The target was a DUF3368 domain-containing protein from Pseudomonadota, possibly a single domain of it: MADAGPLIALARLEQLALPAKLFRVMVTSTVLAECEVKPDCDEGLAIRNAVDRRLFRLIDAPDIDCAWGIDAGEASAIAVALEVGGGVLIDDKAGRAVASRLGCPLLGTVGVLVLGKRKGLVAEVRPLLDRLRQSGYFLGDALVVDALRLAGE

The starting design was a 65-residue minibinder: AIILEIKSLETYIEMLYIRLELYNPKKNKKKLKRIYKIFKKELKKEKRTNIKYIIKKLFKAIIIA

Modelled complex:
């Protein structure tokens, strides 16, 4: 999982509860460990608190050979999603390609924000996207334009 | 990455529609929108017993398209 993974991104936006309002959310032990690597990361503490409060269900990572050539956290999440018949929240291009190839439904951080807006759980998507870009999260112009259109902004 | 389990089928169908619009804008968009509308209509007809089947069919249609 990259530094700017969806959990970190949502924590920075103070929207960590949003996926749990839309879905039942599971996080693997591999992904949680990746989020807690940085010592001064307020985002890591928020993610740990979400797990402790049972906002996310923590599950043991399956024993997976990373033959897919992607981050171990991403591989663990895709493997579990395929097993339970769910989808993944994933932003990394390589991980998205693997999920798509294996027939695993997926959505990105921007997509979750748009879905939240359309369900009345997010007031405005535009300021959240601005905050992501300001934090160094790469968002292509075309993606932002499409996201705002789908959000009715 | 986190795992998203289905809580509401309406929300799940909308998730797939948003994914189509954001991440596959150039490919057979009209056909995919039609497939979404058909399965959304079937979802409203069906209660519980066909939910997994409808999801598998919609997902397969998205992958193939």

The binder's N-terminal strand formed backbone hydrogen bonds with target Arg24 and Met26 on one side and Gly87 and Leu89 on the other. Its first helix lay across a largely hydrophobic target surface including Phe23, Leu107, Leu115 and Leu150, bordered by Arg118, Lys119 and Arg149. All structures were modelled and all effects on binding are predictions, not measurements. Each design was built from, and compared with, the best so far, termed the reference.

## Glu10→Tyr and Tyr17→Met

Binder Glu10 and Tyr17 only grazed target Lys119 and Arg118, respectively. Mutating both gave a poorer predicted binder. It could not be placed confidently on the target, leaving the cause unclear.

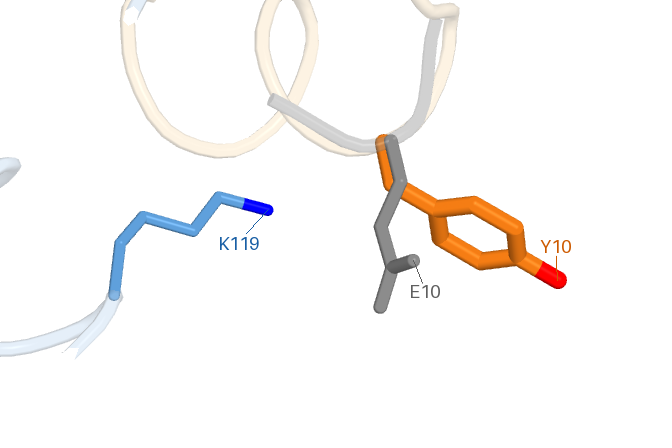
Glu10→Tyr near target Lys119, with the old side chain gray, the new one orange and target residues blue. Only one of the repeated predictions is pictured each time, with dashes for its possible hydrogen bonds; only those that persist from model to model count as bonds in the text.

## Glu14→Arg

Binder Glu14 rested against target Leu115 and formed salt bridges with Arg118 and Lys119. The arginine design underperformed in silico. No reliable pose emerged, plausibly because attraction to two positive residues had become repulsion.

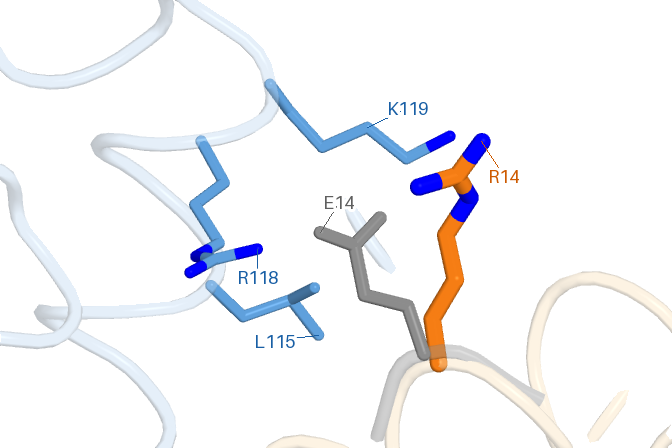
Glu14→Arg beside target Leu115, Arg118 and Lys119.

## Leu22→Lys

Binder Leu22 nestled among target Leu143, Asp146, Ala147 and Leu150. Lysine here was inferior by the score. Its binding mode was uncertain, but a charge probably suited this mostly nonpolar patch badly, despite the aspartate.

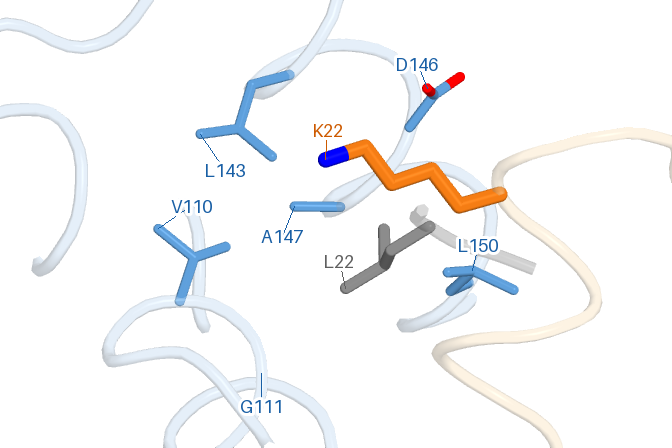
Leu22→Lys near target Leu143, Asp146, Ala147 and Leu150.

## Glu14→Lys

Lysine replaced binder Glu14, the partner of target Arg118 and Lys119. This design was a poorer predicted binder. As with arginine, the pose was unresolved, again suggesting charge repulsion.

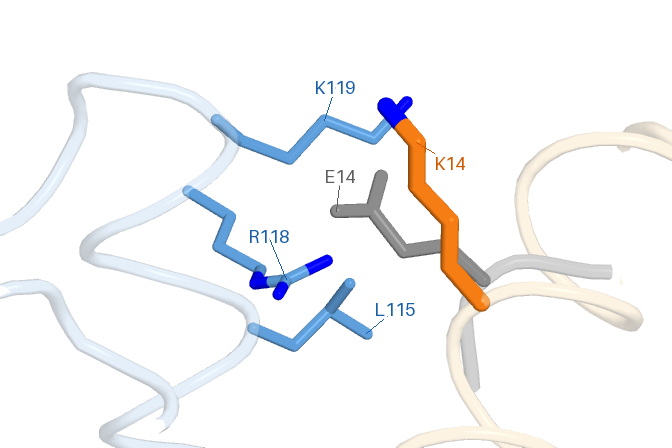
Glu14→Lys beside target Leu115, Arg118 and Lys119.

## Arg19→Phe

Binder Arg19 hydrogen-bonded to target Ser100 and touched Leu106. The phenylalanine design outperformed the reference in silico and replaced it. The ring kept the Leu106 contact without the hydrogen bond, while binder Leu16 gained target Pro105. A nonpolar group seemingly suited this hydrophobic loop better.

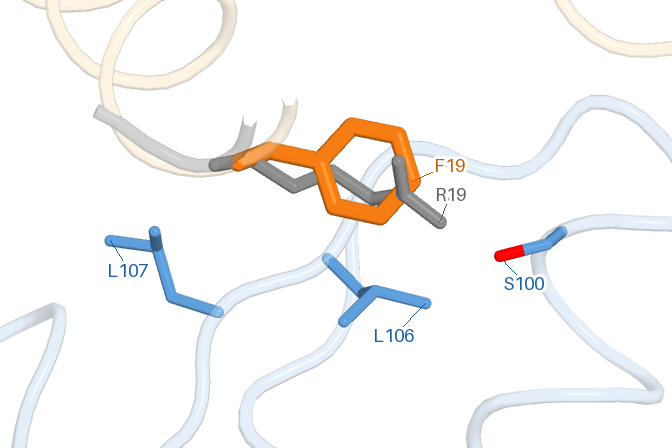
Arg19→Phe with target Ser100, Leu106 and Leu107.

## Ile2→Phe, Glu5→Leu and Lys7→Trp

Binder Ile2 occupied a target pocket including Leu7, Val27 and Leu89. Glu5 lay against target Arg24 and Met26, while Lys7 touched target Leu22 and Phe23 and hydrogen-bonded to the Ala20 backbone. The triple mutant was inferior by the score. Phe2 and Leu5 reached more target residues, but Trp7 retained only Phe23. The lost hydrogen bond may have mattered, although no mutation was tested alone.

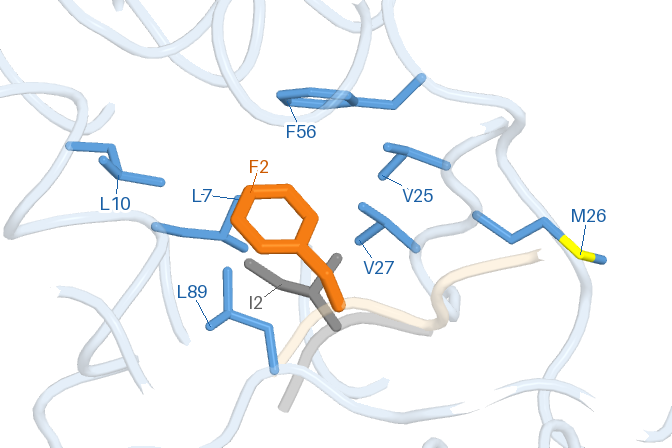
Ile2→Phe among target Leu7, Leu10, Val25, Val27, Phe56 and Leu89.

## Ala1→Ser

Binder Ala1 touched target Glu74 and Ile90 and made a backbone hydrogen bond with Asp3. Serine left predicted binding about unchanged and was not retained. It kept only Glu74, suggesting that the other contacts contributed little.

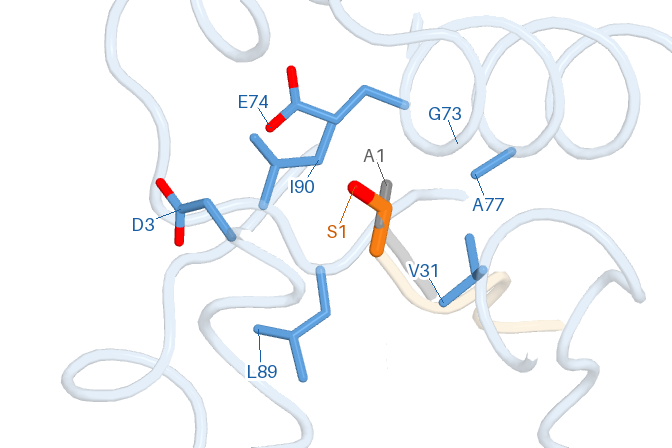
Ala1→Ser near target Asp3, Glu74 and Ile90.

## Ile2→Leu, Phe19→Glu and Lys31→Asn

Binder Ile2 sat in its pocket, Phe19 touched target Leu106, and Lys31 had no stable partner. The design was comparable by the score, so the reference stood. Leu2 gained target Pro19, Val25 and Phe56, while Glu19 formed a salt bridge with target Arg96 and a hydrogen bond to the Gly108 backbone. Opposing effects may have cancelled.

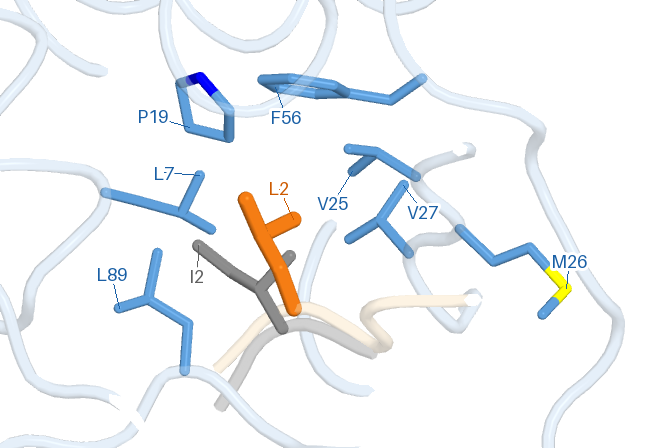
Ile2→Leu among target Leu7, Pro19, Val25, Val27, Phe56 and Leu89.

## Glu5→Ala, Lys27→His and Phe59→Leu

Binder Glu5 contacted target Arg24 and Met26, Lys27 made no lasting contact, and Phe59 covered target Gly103, Cys104 and Pro105. This design was a far better predicted binder, and all three mutations were carried forward. Ala5 kept the backbone bond to Arg24 but lost Met26, His27 remained free, and Leu59 merely brushed Pro105, which binder Phe19 now reached. These contacts did not readily explain the gain.

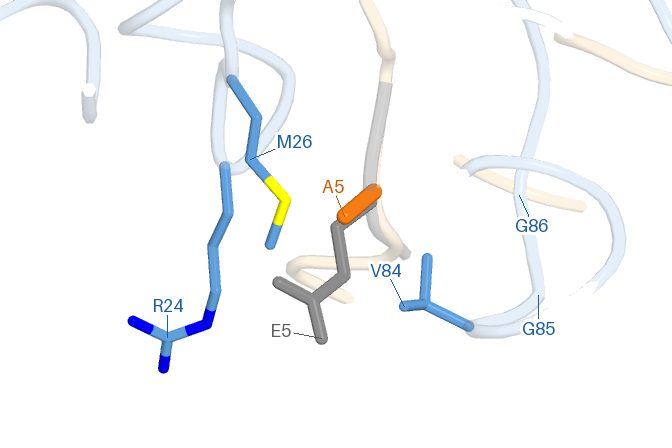
Glu5→Ala beside target Arg24, Met26 and Val84.

## Ile6→Trp and Glu10→Asp

Binder Ile6 touched target Gly85, and Glu10 now formed a salt bridge with target Lys119. The double mutant underperformed in silico. Asp10 preserved the bridge, but Trp6 only skimmed target Arg24 and Gly85, and contacts shifted at the binder's N-terminus. The bulky ring may have unsettled the strand.

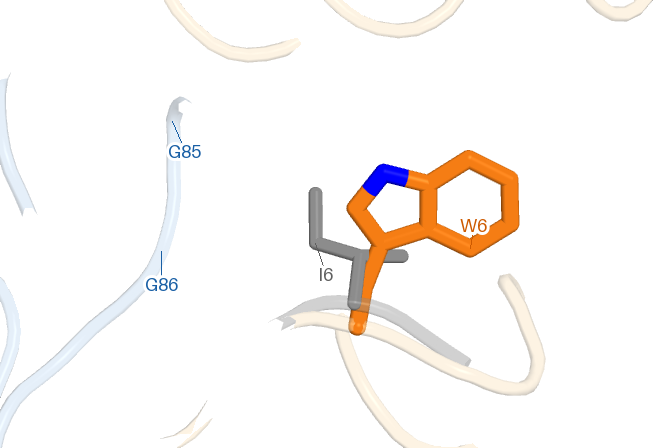
Ile6→Trp near target Gly85 and Gly86.

## Ile2→Leu and Ala5→Glu

Binder Ile2 contacted target Leu7, Val25, Val27 and Leu89, and Ala5 lay against target Arg24. The design was superior by the score and became the reference. Leu2 additionally reached target Phe56, while the restored Glu5 regained Met26 and formed a salt bridge with Arg24. Better pocket filling, charge pairing or both could have been responsible.

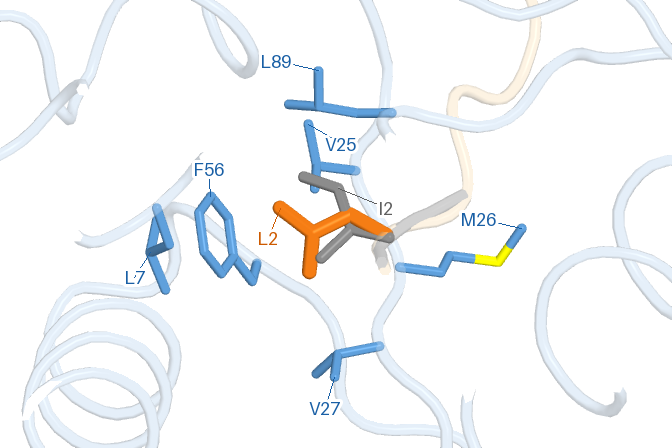
Ile2→Leu among target Leu7, Val25, Val27, Phe56 and Leu89.

## Ala1→Ser, Phe19→Glu and Phe39→Thr

Binder Ala1 touched target Glu74 and Ile90, Phe19 rested on target Pro105 and Leu106, and Phe39 had no persistent partner. The result was a much poorer predicted binder. Ser1 lost Ile90, Glu19 exchanged Pro105 for contacts including Arg96, and Thr39 stayed clear of the target. Since serine had been neutral earlier, the other mutations were likelier causes.

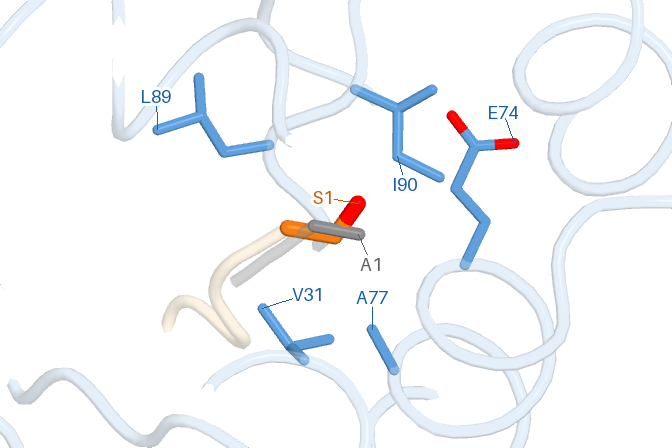
Ala1→Ser near target Glu74, Ala77 and Ile90.

## Tyr23→His

Binder Tyr23 lay along target Leu106, Leu107, Gly108 and Gly111, hydrogen-bonding to both glycine backbones. Histidine underperformed by a wide margin in silico. It instead touched target Leu143 and hydrogen-bonded to Arg96. The shorter side chain probably could not span the distance to the glycines.

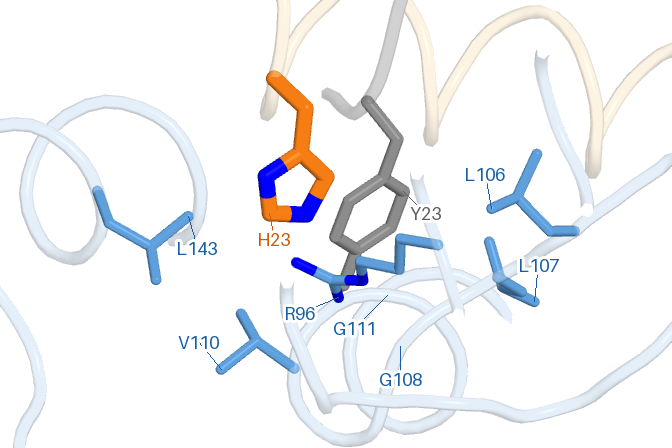
Tyr23→His with target Arg96, Leu106, Leu107, Gly108, Gly111 and Leu143.

## Tyr12→Glu and Lys31→Asn

Binder Tyr12 hydrogen-bonded to the backbone of target Gly85, whereas Lys31 lacked a steady partner. By the score, this design was far inferior. Glu12 only grazed target Pro105, Asn31 remained unengaged, and binder Ile6 and Lys7 lost their hydrogen bonds to the target. Removing the tyrosine probably loosened this junction between strand and helix.

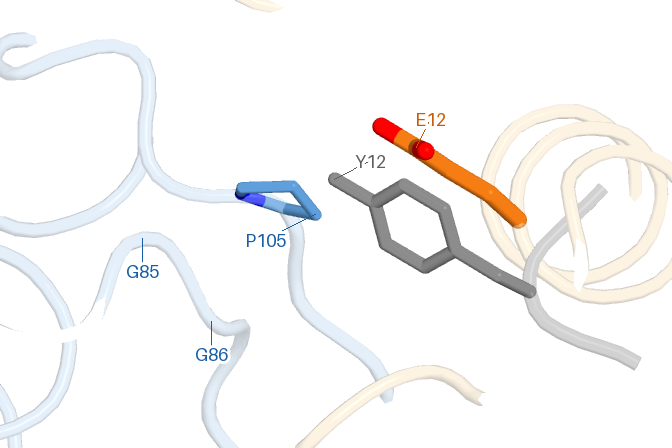
Tyr12→Glu near target Gly85, Gly86 and Pro105.

## Leu4→Glu and Glu14→Leu

Binder Leu4 packed against target Phe23, Gly87, Val88 and Leu89, with a backbone bond to Gly87, and Glu14 paired with target Arg118. The design was a far poorer predicted binder. The pose shifted, leaving Glu4 in faint contact with target Arg24, while Leu14 touched Leu115, Arg118 and Lys119 without a salt bridge. A charge in the hydrophobic seat likely dislodged the strand, though either mutation could have contributed.

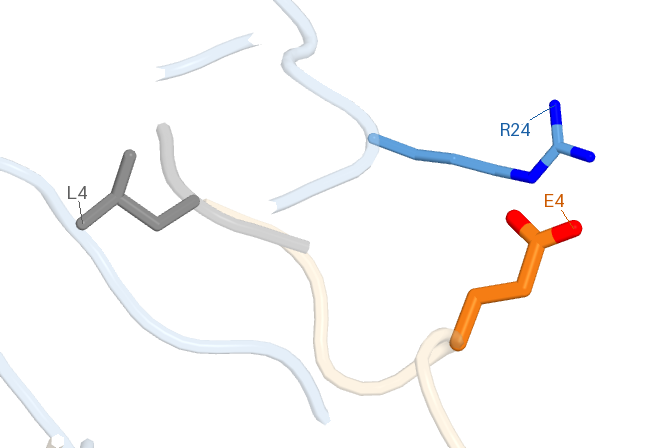
Leu4→Glu near target Arg24, with the old binder laid onto the new pose.

## Phe19→Glu

Binder Phe19, resting on target Pro105 and Leu106, was now mutated alone. Glutamate greatly underperformed in silico. It bridged to target Arg96 and touched Leu106 and Leu107 but lost Pro105, and binder Tyr17, Ile18 and Tyr23 each lost a contact. The salt bridge apparently could not replace the ring's packing here. The earlier neutral result with Glu19 may have reflected a different reference or compensation by Ile2→Leu.

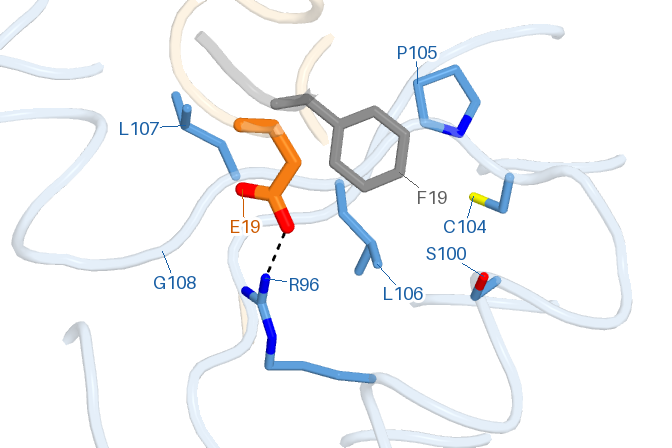
Phe19→Glu with target Arg96, Pro105, Leu106 and Leu107.

## Ile6→Leu, Leu16→Phe and Glu21→Leu

Binder Ile6 hydrogen-bonded through its backbone to target Arg24, Leu16 touched target Pro105, and Glu21 contacted target Leu150 and paired with Arg149. The triple mutant was much inferior by the score. Leu6 kept its bond, but Phe16 made no stable contact and Leu21 retained only Leu150. Losing the Pro105 packing, the salt bridge or both may explain the decline.

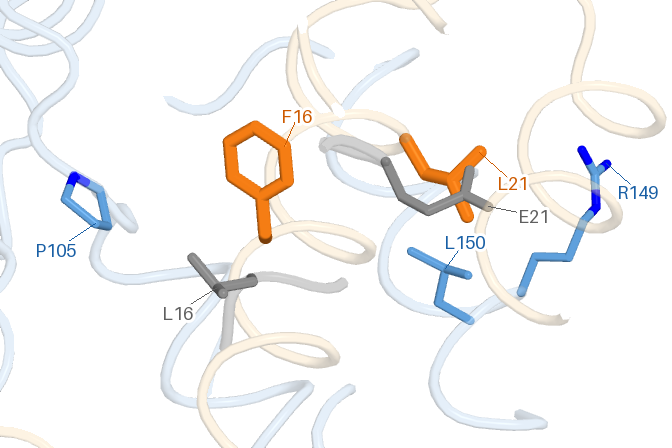
Glu21→Leu and Leu16→Phe with target Pro105, Arg149 and Leu150.

## Phe19→Glu and Lys31→Asn

Binder Phe19 covered target Pro105 and Leu106, and Lys31 was unengaged. Together, the mutations gave a much poorer predicted binder. Glu19 again gained Arg96 and lost Pro105, and Asn31 found no partner. The resemblance to the single mutant implicated Glu19.

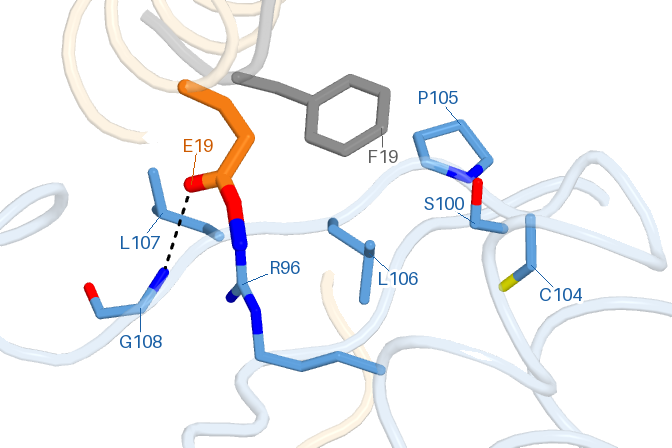
Phe19→Glu near target Arg96, Pro105, Leu106 and Gly108.

## What the predictions favored

The best design carried Ile2→Leu, Arg19→Phe, Lys27→His and Phe59→Leu, and was a far better predicted binder than the start, with a confidently modelled interface: ALILEIKSLETYIEMLYIFLELYNPKHNKKKLKRIYKIFKKELKKEKRTNIKYIIKKLLKAIIIA

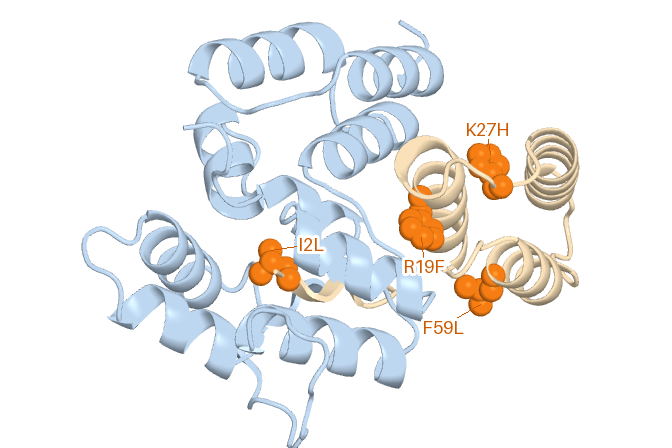
The final complex, with the target pale blue, the binder pale orange and side chains differing from the start as orange spheres.

The predictions favored a binder strand paired with the target on both edges, with aliphatic side chains at positions 2 to 4 and glutamate compatible with position 5, beside target Arg24. Along the helix, they favored phenylalanine at 19 against target Pro105 and Leu106, leucine at 22 against target Leu143 and Leu150, and tyrosine at 23 reaching the backbones of target Gly108 and Gly111. Glutamate at 14 complemented target Arg118. Support for binder Tyr12, Leu16 and Glu21 came only from combined mutations, as did that for Leu2, Leu4, Glu5, His27 and Leu59, and Ile3 was never varied.

The changes to avoid, by these predictions, were a positive charge at binder position 14, histidine at 23, and charged side chains at the hydrophobic positions 19, 22 and probably 4, even where a new salt bridge could form.